# Shaping a minibinder against SsgA

A tryptophan sits at the start of the last helix of SsgA, a sporulation protein from Streptomyces. Valines and leucines follow it, and the site extends from this greasy helix to a sheet and loops dotted with charges.

The target sequence is: MSIPVTLVETDPWPFTVLRCTAHLVRDQGPLAPFGLSLRYSVHDPFAVRVLLEAGTAAVTWTLSRDLLLRSLLGRDGMGDVAAWPVARGLGADVVQVRLGPPGGGAVIEIAHDVLSRWLEVTRRLSPVGEESRHIDWDAVTRVLLDADTG

Our 94-residue minibinder starts as: SDREFVSRILERLIEAARELKERASSYSPSELREILLQLGVALRAFAHENGFKHIFDSPFSPFESVFGSDSREYLIASLDEVIEKARAFIRALR

Folding the sequences together gives this model.
Amino acid sequence: MSIPVTLVETDPWPFTVLRCTAHLVRDQGPLAPFGLSLRYSVHDPFAVRVLLEAGTAAVTWTLSRDLLLRSLLGRDGMGDVAAWPVARGLGADVVQVRLGPPGGGAVIEIAHDVLSRWLEVTRRLSPVGEESRHIDWDAVTRVLLDADTG
Amino acid sequence: SDREFVSRILERLIEAARELKERASSYSPSELREILLQLGVALRAFAHENGFKHIFDSPFSPFESVFGSDSREYLIASLDEVIEKARAFIRALR
């Protein structure tokens, strides 16, 4: 098998990062705030990389940008990820995101307006429906088809 | 048919992931990370092109750990998740 080690040139790939404090909904005691980072890059245009930091531990998830966009308006997702808006009024609306299987995952929350504004920044980098313009389809084909050269 | 083509591509992805796991020691952790990045990007693009984007909501395991580890164990676990997601996708086509 020949595995391509093709580096995408990083200088510069348009990207945007949201850094904020998030809260864990499912904790039994008072919620401890934790660091949350969302990263969107046109190099991986359908995805949002989510970094959760608590103490010395850090966990990353890769979520669909479309899932997050739809979650501003209604419940979306299946399997290990679901997200939905929660109306609280007075500018306190949030989006809750479940990371992990139903009944066993963690639920975090992010301010609805904060997430919405950041997702608009991502749409300026790569409009919905035009994401594929950034994909190197020859590289995708090489990864998927050349993988059986064993 | 389109389903048959997609299934063949995903089966080849599964085979490549198995072989990569078997040969993991012949790649540096940096090379493994780059290969995983490319596989993730390719799988997400492929799923979107074929109308199955909902299955890639979390194609990589939350096993990625503290300090952005170069650990081979975590990189290999990510390959297991790729295999599992590809198999689930094939089942959804049938």

Every structure and every effect on binding here is computed, not measured.

At the outset, the binder's first two helices lie against that target helix, with binder A45 on target W137 and binder I9, L13, A42 and F46 around target L144. Each round makes its changes to the running best binder.

## The second helix and the stretch beyond it

Does I35K+S58F+G68F favour or disfavour binding? It favours predicted binding, and becomes the running best. Binder position 35, in helix 2, gives up target V5, strand position 58 stops grazing target W61 and T62, and the new loop ring at 68 rests on target L7. That ring offers hydrophobic surface that glycine lacks, but the whole pose moves, so no single change earns the credit.

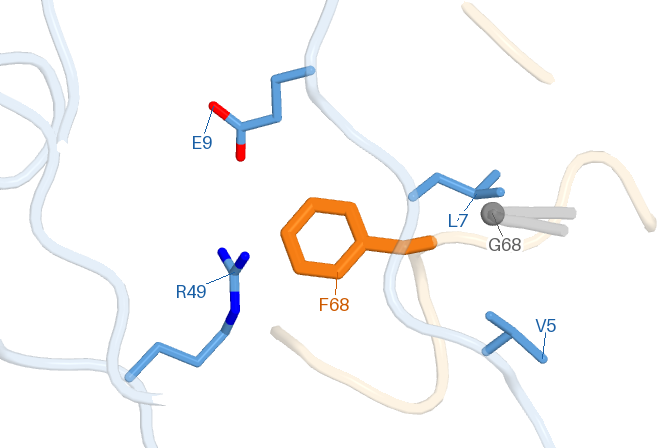
G68F near target V5, L7, E9 and R49, with the old binder overlaid on the new pose, the old residue gray, the new orange and the target's blue. Each close-up shows one of several predicted models, with close polar atoms joined by dashes; some don't hold up in repeat predictions, and the text doesn't count them.

Should we prioritize L37I+F56Y+S65F when choosing binders to make? No, predicted binding falls. In the binder's loop, F56 lies against target F46, A47, L63 and S64, whereas tyrosine keeps only F46 and S64, perhaps because its hydroxyl suits that largely nonpolar patch less well. Binder I37 just brushes target H43, and position 65 stays unengaged.

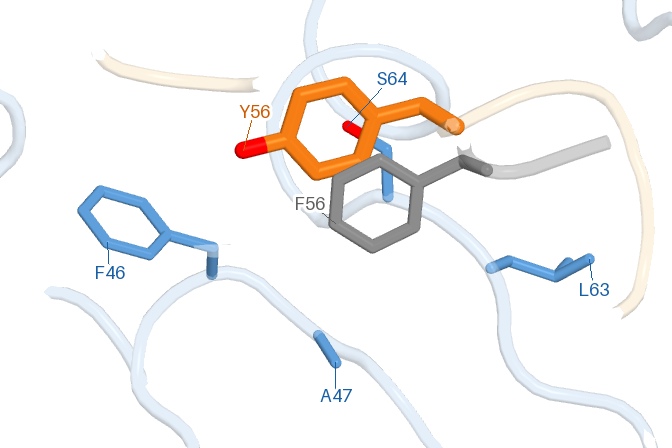
F56Y beside target F46, A47, L63 and S64.

Would you expect L43E+H48W+D57Q to leave binding intact? The prediction is much worse. Beforehand, binder L43 skims target L144, H48 leans on target F46, and D57 meets target G79. Afterwards the binder cannot be placed reliably, so we can only suspect the charge introduced near a leucine or the extra bulk at 48.

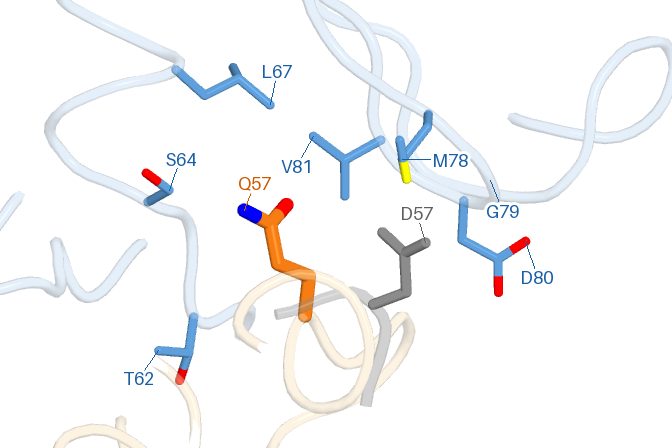
D57Q with target T62, S64, M78, G79 and V81.

Is A42V+D57S+E64L favourable for binding? It is computed to be unfavourable. Binder loop residue E64 forms a salt bridge with target R49, which leucine cannot replace. In helix 2, valine at 42 keeps target V140 but loses L144, while position 57 trades target G79 for V81. The lost charge pair or the altered helix fit could each be responsible.

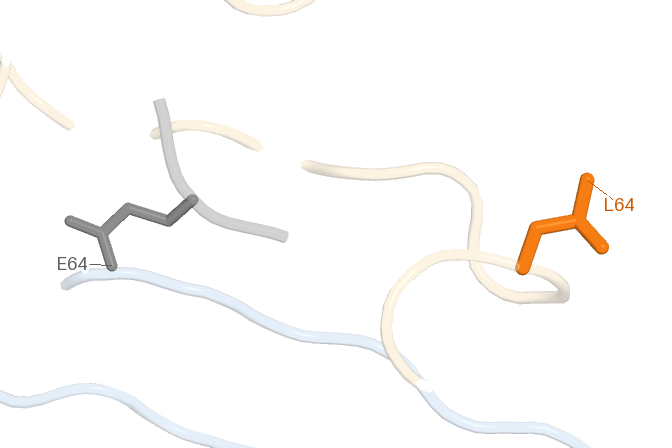
E64L, with the old binder overlaid and no target residue near enough to draw.

Does V41Q+H48Y+E49F deserve priority? No, expected binding drops steeply. These helix 2 residues rest on target D44, F46 and W137 respectively, and each replacement is larger. Crowding along this face is plausible, but there is no trustworthy new pose to check it against.

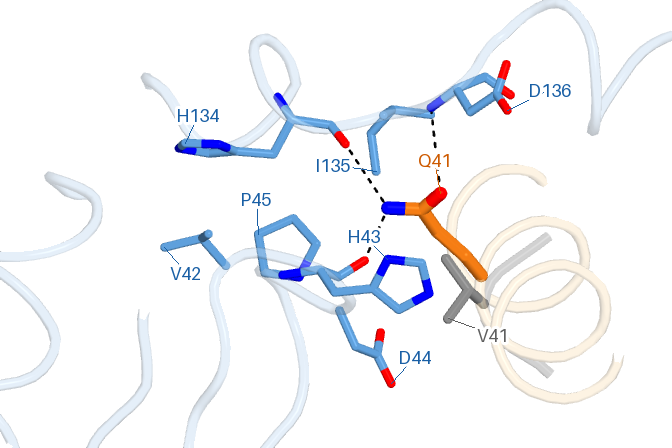
V41Q among target H43, D44, P45 and I135.

Will F56I+P59N preserve binding or alter it? It alters modelled binding for the better, and both changes carry forward. Binder I56 drops the old ring's contacts with target F46, A47, L63 and S64, and strand position 59 has no steady partner before or after. Binder I9 does gain target L145, but the contacts do not really explain the improvement.

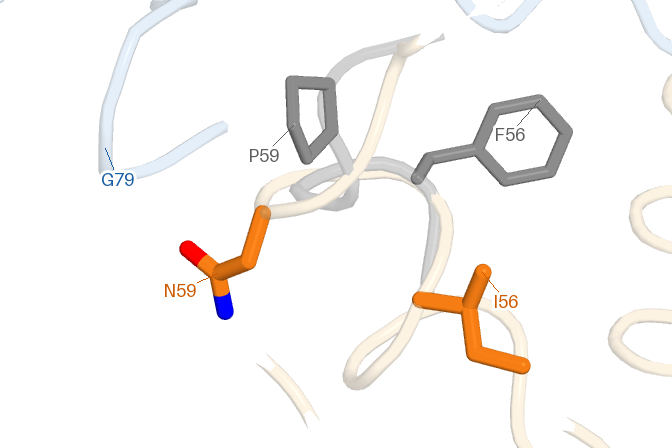
F56I+P59N near target G79, with the old binder overlaid.

## The strand and the first helix

Does E19Y+F60V help or hinder binding? It hinders it, according to the prediction. Binder position 19, in helix 1, goes from no steady contact to a glancing one with target G150, and strand position 60 engages nothing either way. Binder A42 even gains target V143, so the contacts leave this loss unexplained.

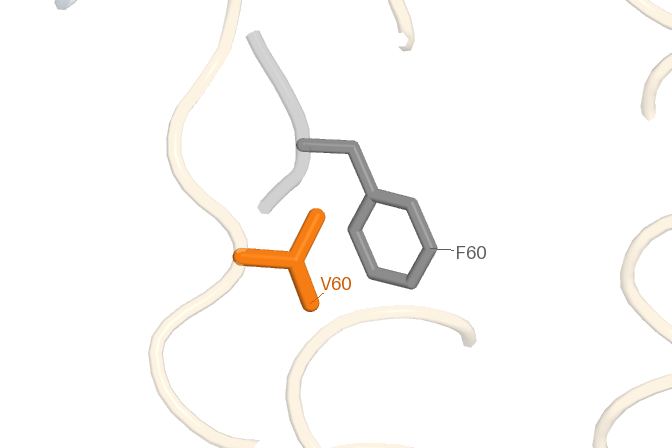
F60V, with the old binder overlaid and no target residue within drawing distance.

Should F58Y+F60V+S65N move up our list? No, predicted binding falls a long way. Previously unengaged, binder strand positions 58 and 60 now reach target M78 and V81 respectively, while 65 remains free. Binder R44 gains target A47, but binder F67 loses target R49. The strand may be making its new contacts at the following loop's expense.

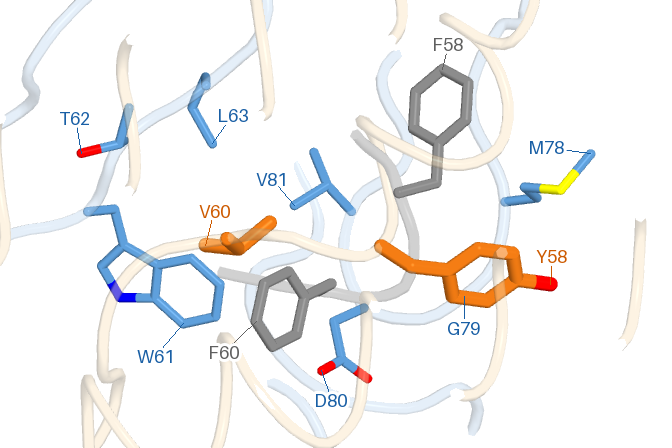
F58Y+F60V beside target W61, T62, M78 and V81.

Does binding come through E15K+E19Y+F58Y unchanged? No, it is predicted to worsen. Binder K15 gains a salt bridge to target D148, and Y19 finds no partner. Binder Y58 settles against target L67, D76, G77 and M78, hydrogen bonding to R70 and D76. Meanwhile binder I9 leaves target L145, and binder E34 loses its hydrogen bond to target H43. Attractive local contacts need not add up to a better design.

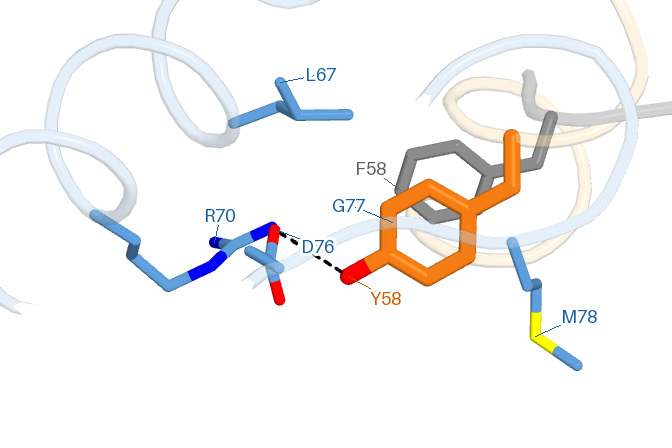
F58Y among target L67, R70, D76, G77 and M78.

## Where the helices meet

Which way does L13P+A42P+F46M push binding? Downward, in the computed result. All these binder positions keep target L144, with P42 adding target V143 and M46 adding target V140. Yet the pose moves, and binder F67 and F68 lose target R49 and T60 respectively. Proline cannot donate a helical backbone hydrogen bond, so distortion of the helices is a reasonable guess.

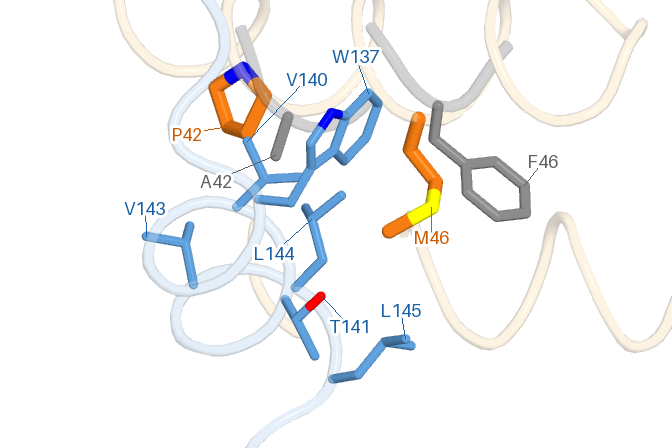
F46M+A42P against target W137, V140, V143 and L144.

Is I9F+Q38L+P62V worth prioritizing? Yes, predicted binding rises, and this becomes the running best. In helix 2, binder Q38 hydrogen bonds to target H43, whereas leucine nestles against target W13, A139 and V143, a sensible match of nonpolar surfaces. Binder F9 only grazes target L144, where isoleucine held L144 and L145, and position 62 stays unengaged. L38 looks the likeliest contributor, though it is not tested alone and the binder also repositions, bringing its L20 onto target V143.

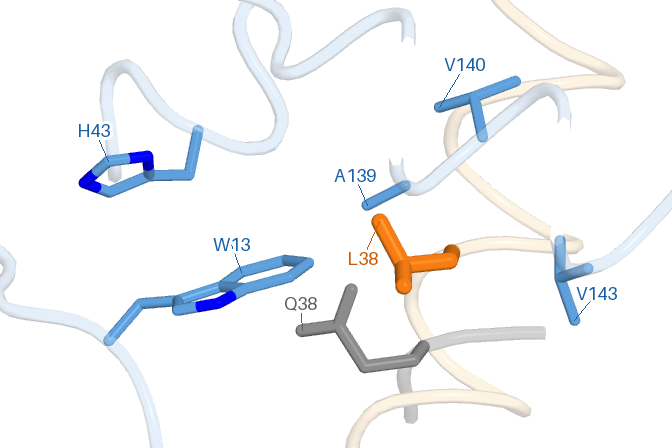
Q38L with target W13, H43, A139, V140 and V143.

Should we expect V41A+K53N to leave binding as it is? No, expect a large decline. Binder V41 spans target W13, D44, I135 and V140, but alanine reaches only D44. In the loop after helix 2, N53 forfeits the salt bridge to target D66, although it also removes a positive charge near target R70. The pose changes, and lost packing and lost charge pairing may both matter.

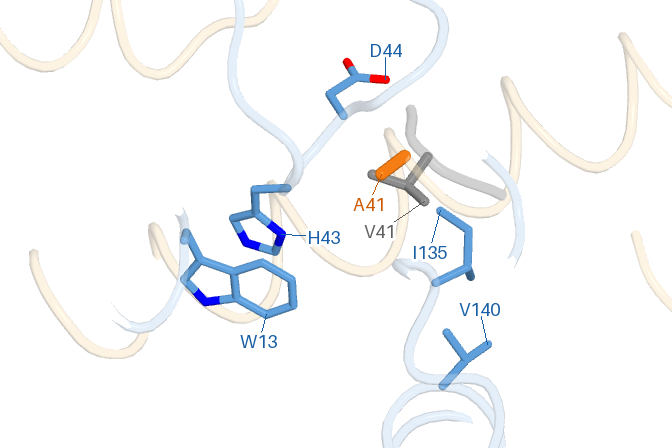
V41A amid target W13, H43, D44, I135 and V140.

## The strand and its helical neighbours

Does E34A+F58N+F60Q favour binding? It strongly disfavours predicted binding. Binder A34 loses a light touch on target W13. The formerly unengaged strand positions find partners, N58 hydrogen bonding to the target backbone at M78 and D80, and Q60 at S64. However, binder L37 and L38 lose target W13, and binder L20 loses target V143. The polar gains apparently fail to repay the lost hydrophobic packing.

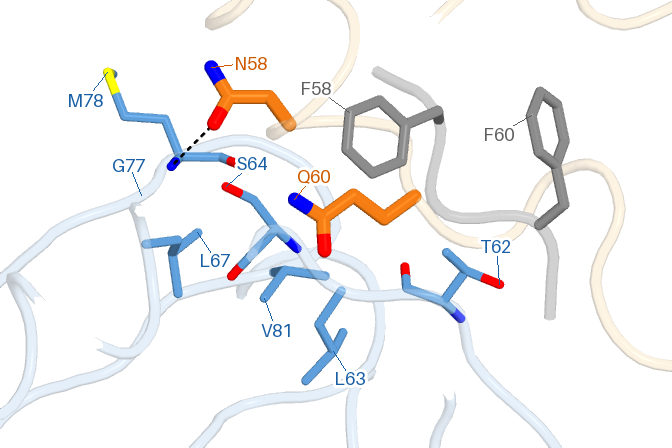
F60Q+F58N near target T62, S64, M78 and V81, with the old binder overlaid.

Would you choose to make L38T+R44P+F58V? Better to pass, since modelled binding falls sharply. Binder T38 keeps target A139 and V143 but swaps W13 for V140. Proline at 44 removes the salt bridge to target D44 and may bend helix 2, while binder V58 picks up target M78. In the altered pose, binder L20 and K35 both come off target V143.

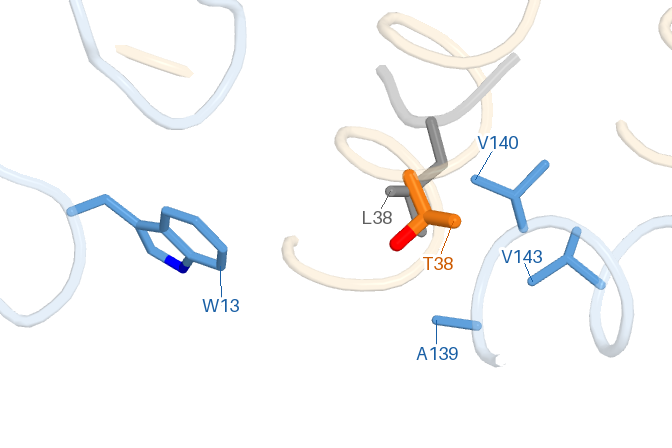
L38T beside target W13, A139, V140 and V143.

Will L13I+F58T+S61T leave binding intact? No, the computed outcome is far worse. Binder position 13 still skims target L144, 61 still rests on target W61, and T58 makes only faint new contact with target M78 through V81. The clearer losses lie elsewhere: binder L20 leaves target V143, and binder L37 leaves target P12 and W13. Perhaps these changes disturb how the binder holds its helices.

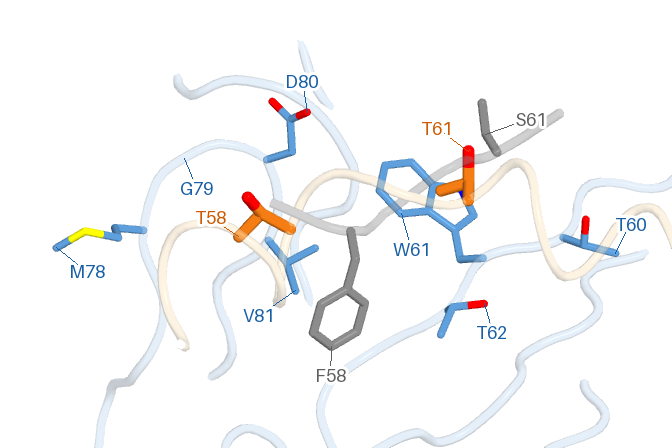
F58T+S61T near target W61, T62, M78 and V81, with the old binder overlaid.

Does Y27N+R44Q+F58M work for or against binding? Heavily against, the prediction says. Binder loop position 27 has no steady partner in either form. Binder Q44 keeps target F46 and avoids the like charge of target R49, but surrenders target A47 and the D44 salt bridge, a plausible cost. Binder M58 meets target M78 as the pose moves and binder L20 and L37 again lose packing.

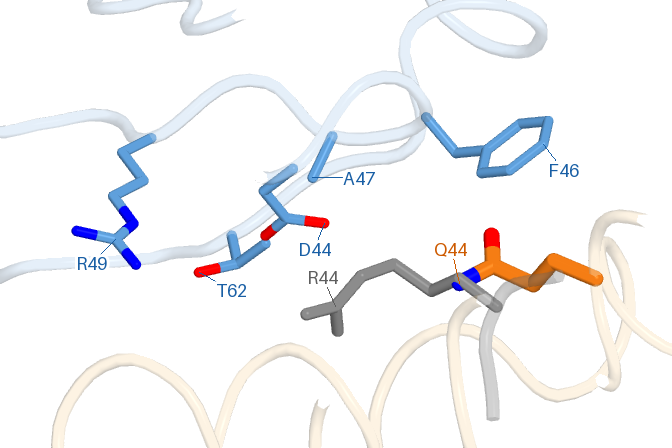
R44Q among target D44, F46, A47, R49 and T62.

Should we give E15K+F60V+F63K priority? Yes, predicted binding rises, and the changes are kept. Binder K15 gains a salt bridge to target D148, V60 newly pairs its backbone with target T60, and loop position 63 stays free. The binder resettles, its R12 also pairing with target D148 and its F9 resting on target L144, even as its L20 leaves target V143. E15K and F60V each appear in losing rounds too, so their value seems to depend on their company.

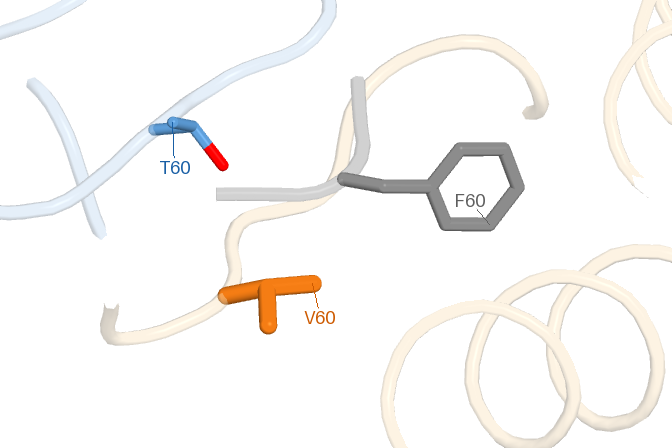
F60V beside target T60, with the old binder overlaid.

## The whole interface

That round gives the best design overall, predicted to bind far better than the start. It carries I9F+E15K+I35K+Q38L+F56I+S58F+P59N+F60V+P62V+F63K+G68F.

Its sequence is: SDREFVSRFLERLIKAARELKERASSYSPSELREKLLLLGVALRAFAHENGFKHIIDFNVSVKESVFFSDSREYLIASLDEVIEKARAFIRALR

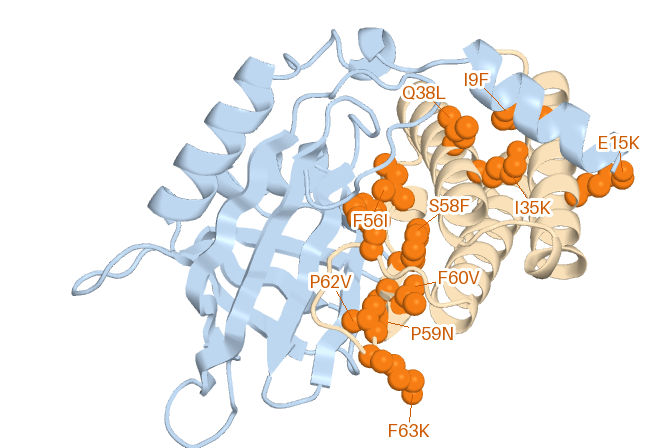
The final complex, with the target pale blue, the binder pale orange and side chains that differ from the start as orange spheres.

What, then, does SsgA want from a binder? Because the changes come in groups, the answer for any one position is an inference. Against the target's W137, V140, V143 and L144, the predictions favour a nonpolar face: binder F9, L38 and F46, with small alanines at 42 and 45 and valine at 41 reaching target I135. Around it they favour complementary charges, with binder R12 and K15 at target D148, K35 at target D146, R44 at target D44, and K53 alongside H48 at target D66.

Along the target's sheet, they favour backbone pairing, from binder F58, V60 and V62 to target T62, T60 and A58, followed by aromatic binder F67 and F68 over target R39 and R49. Phenylalanine is the preferred residue at binder 58: every round that replaces it brings that position toward target M78 and fares worse.

The predictions discourage designs that put proline in the binder's helices, enlarge its H48, shrink its V41, make its positions 38, 41 or 43 polar, or give up the salt bridges of its R44 and K53.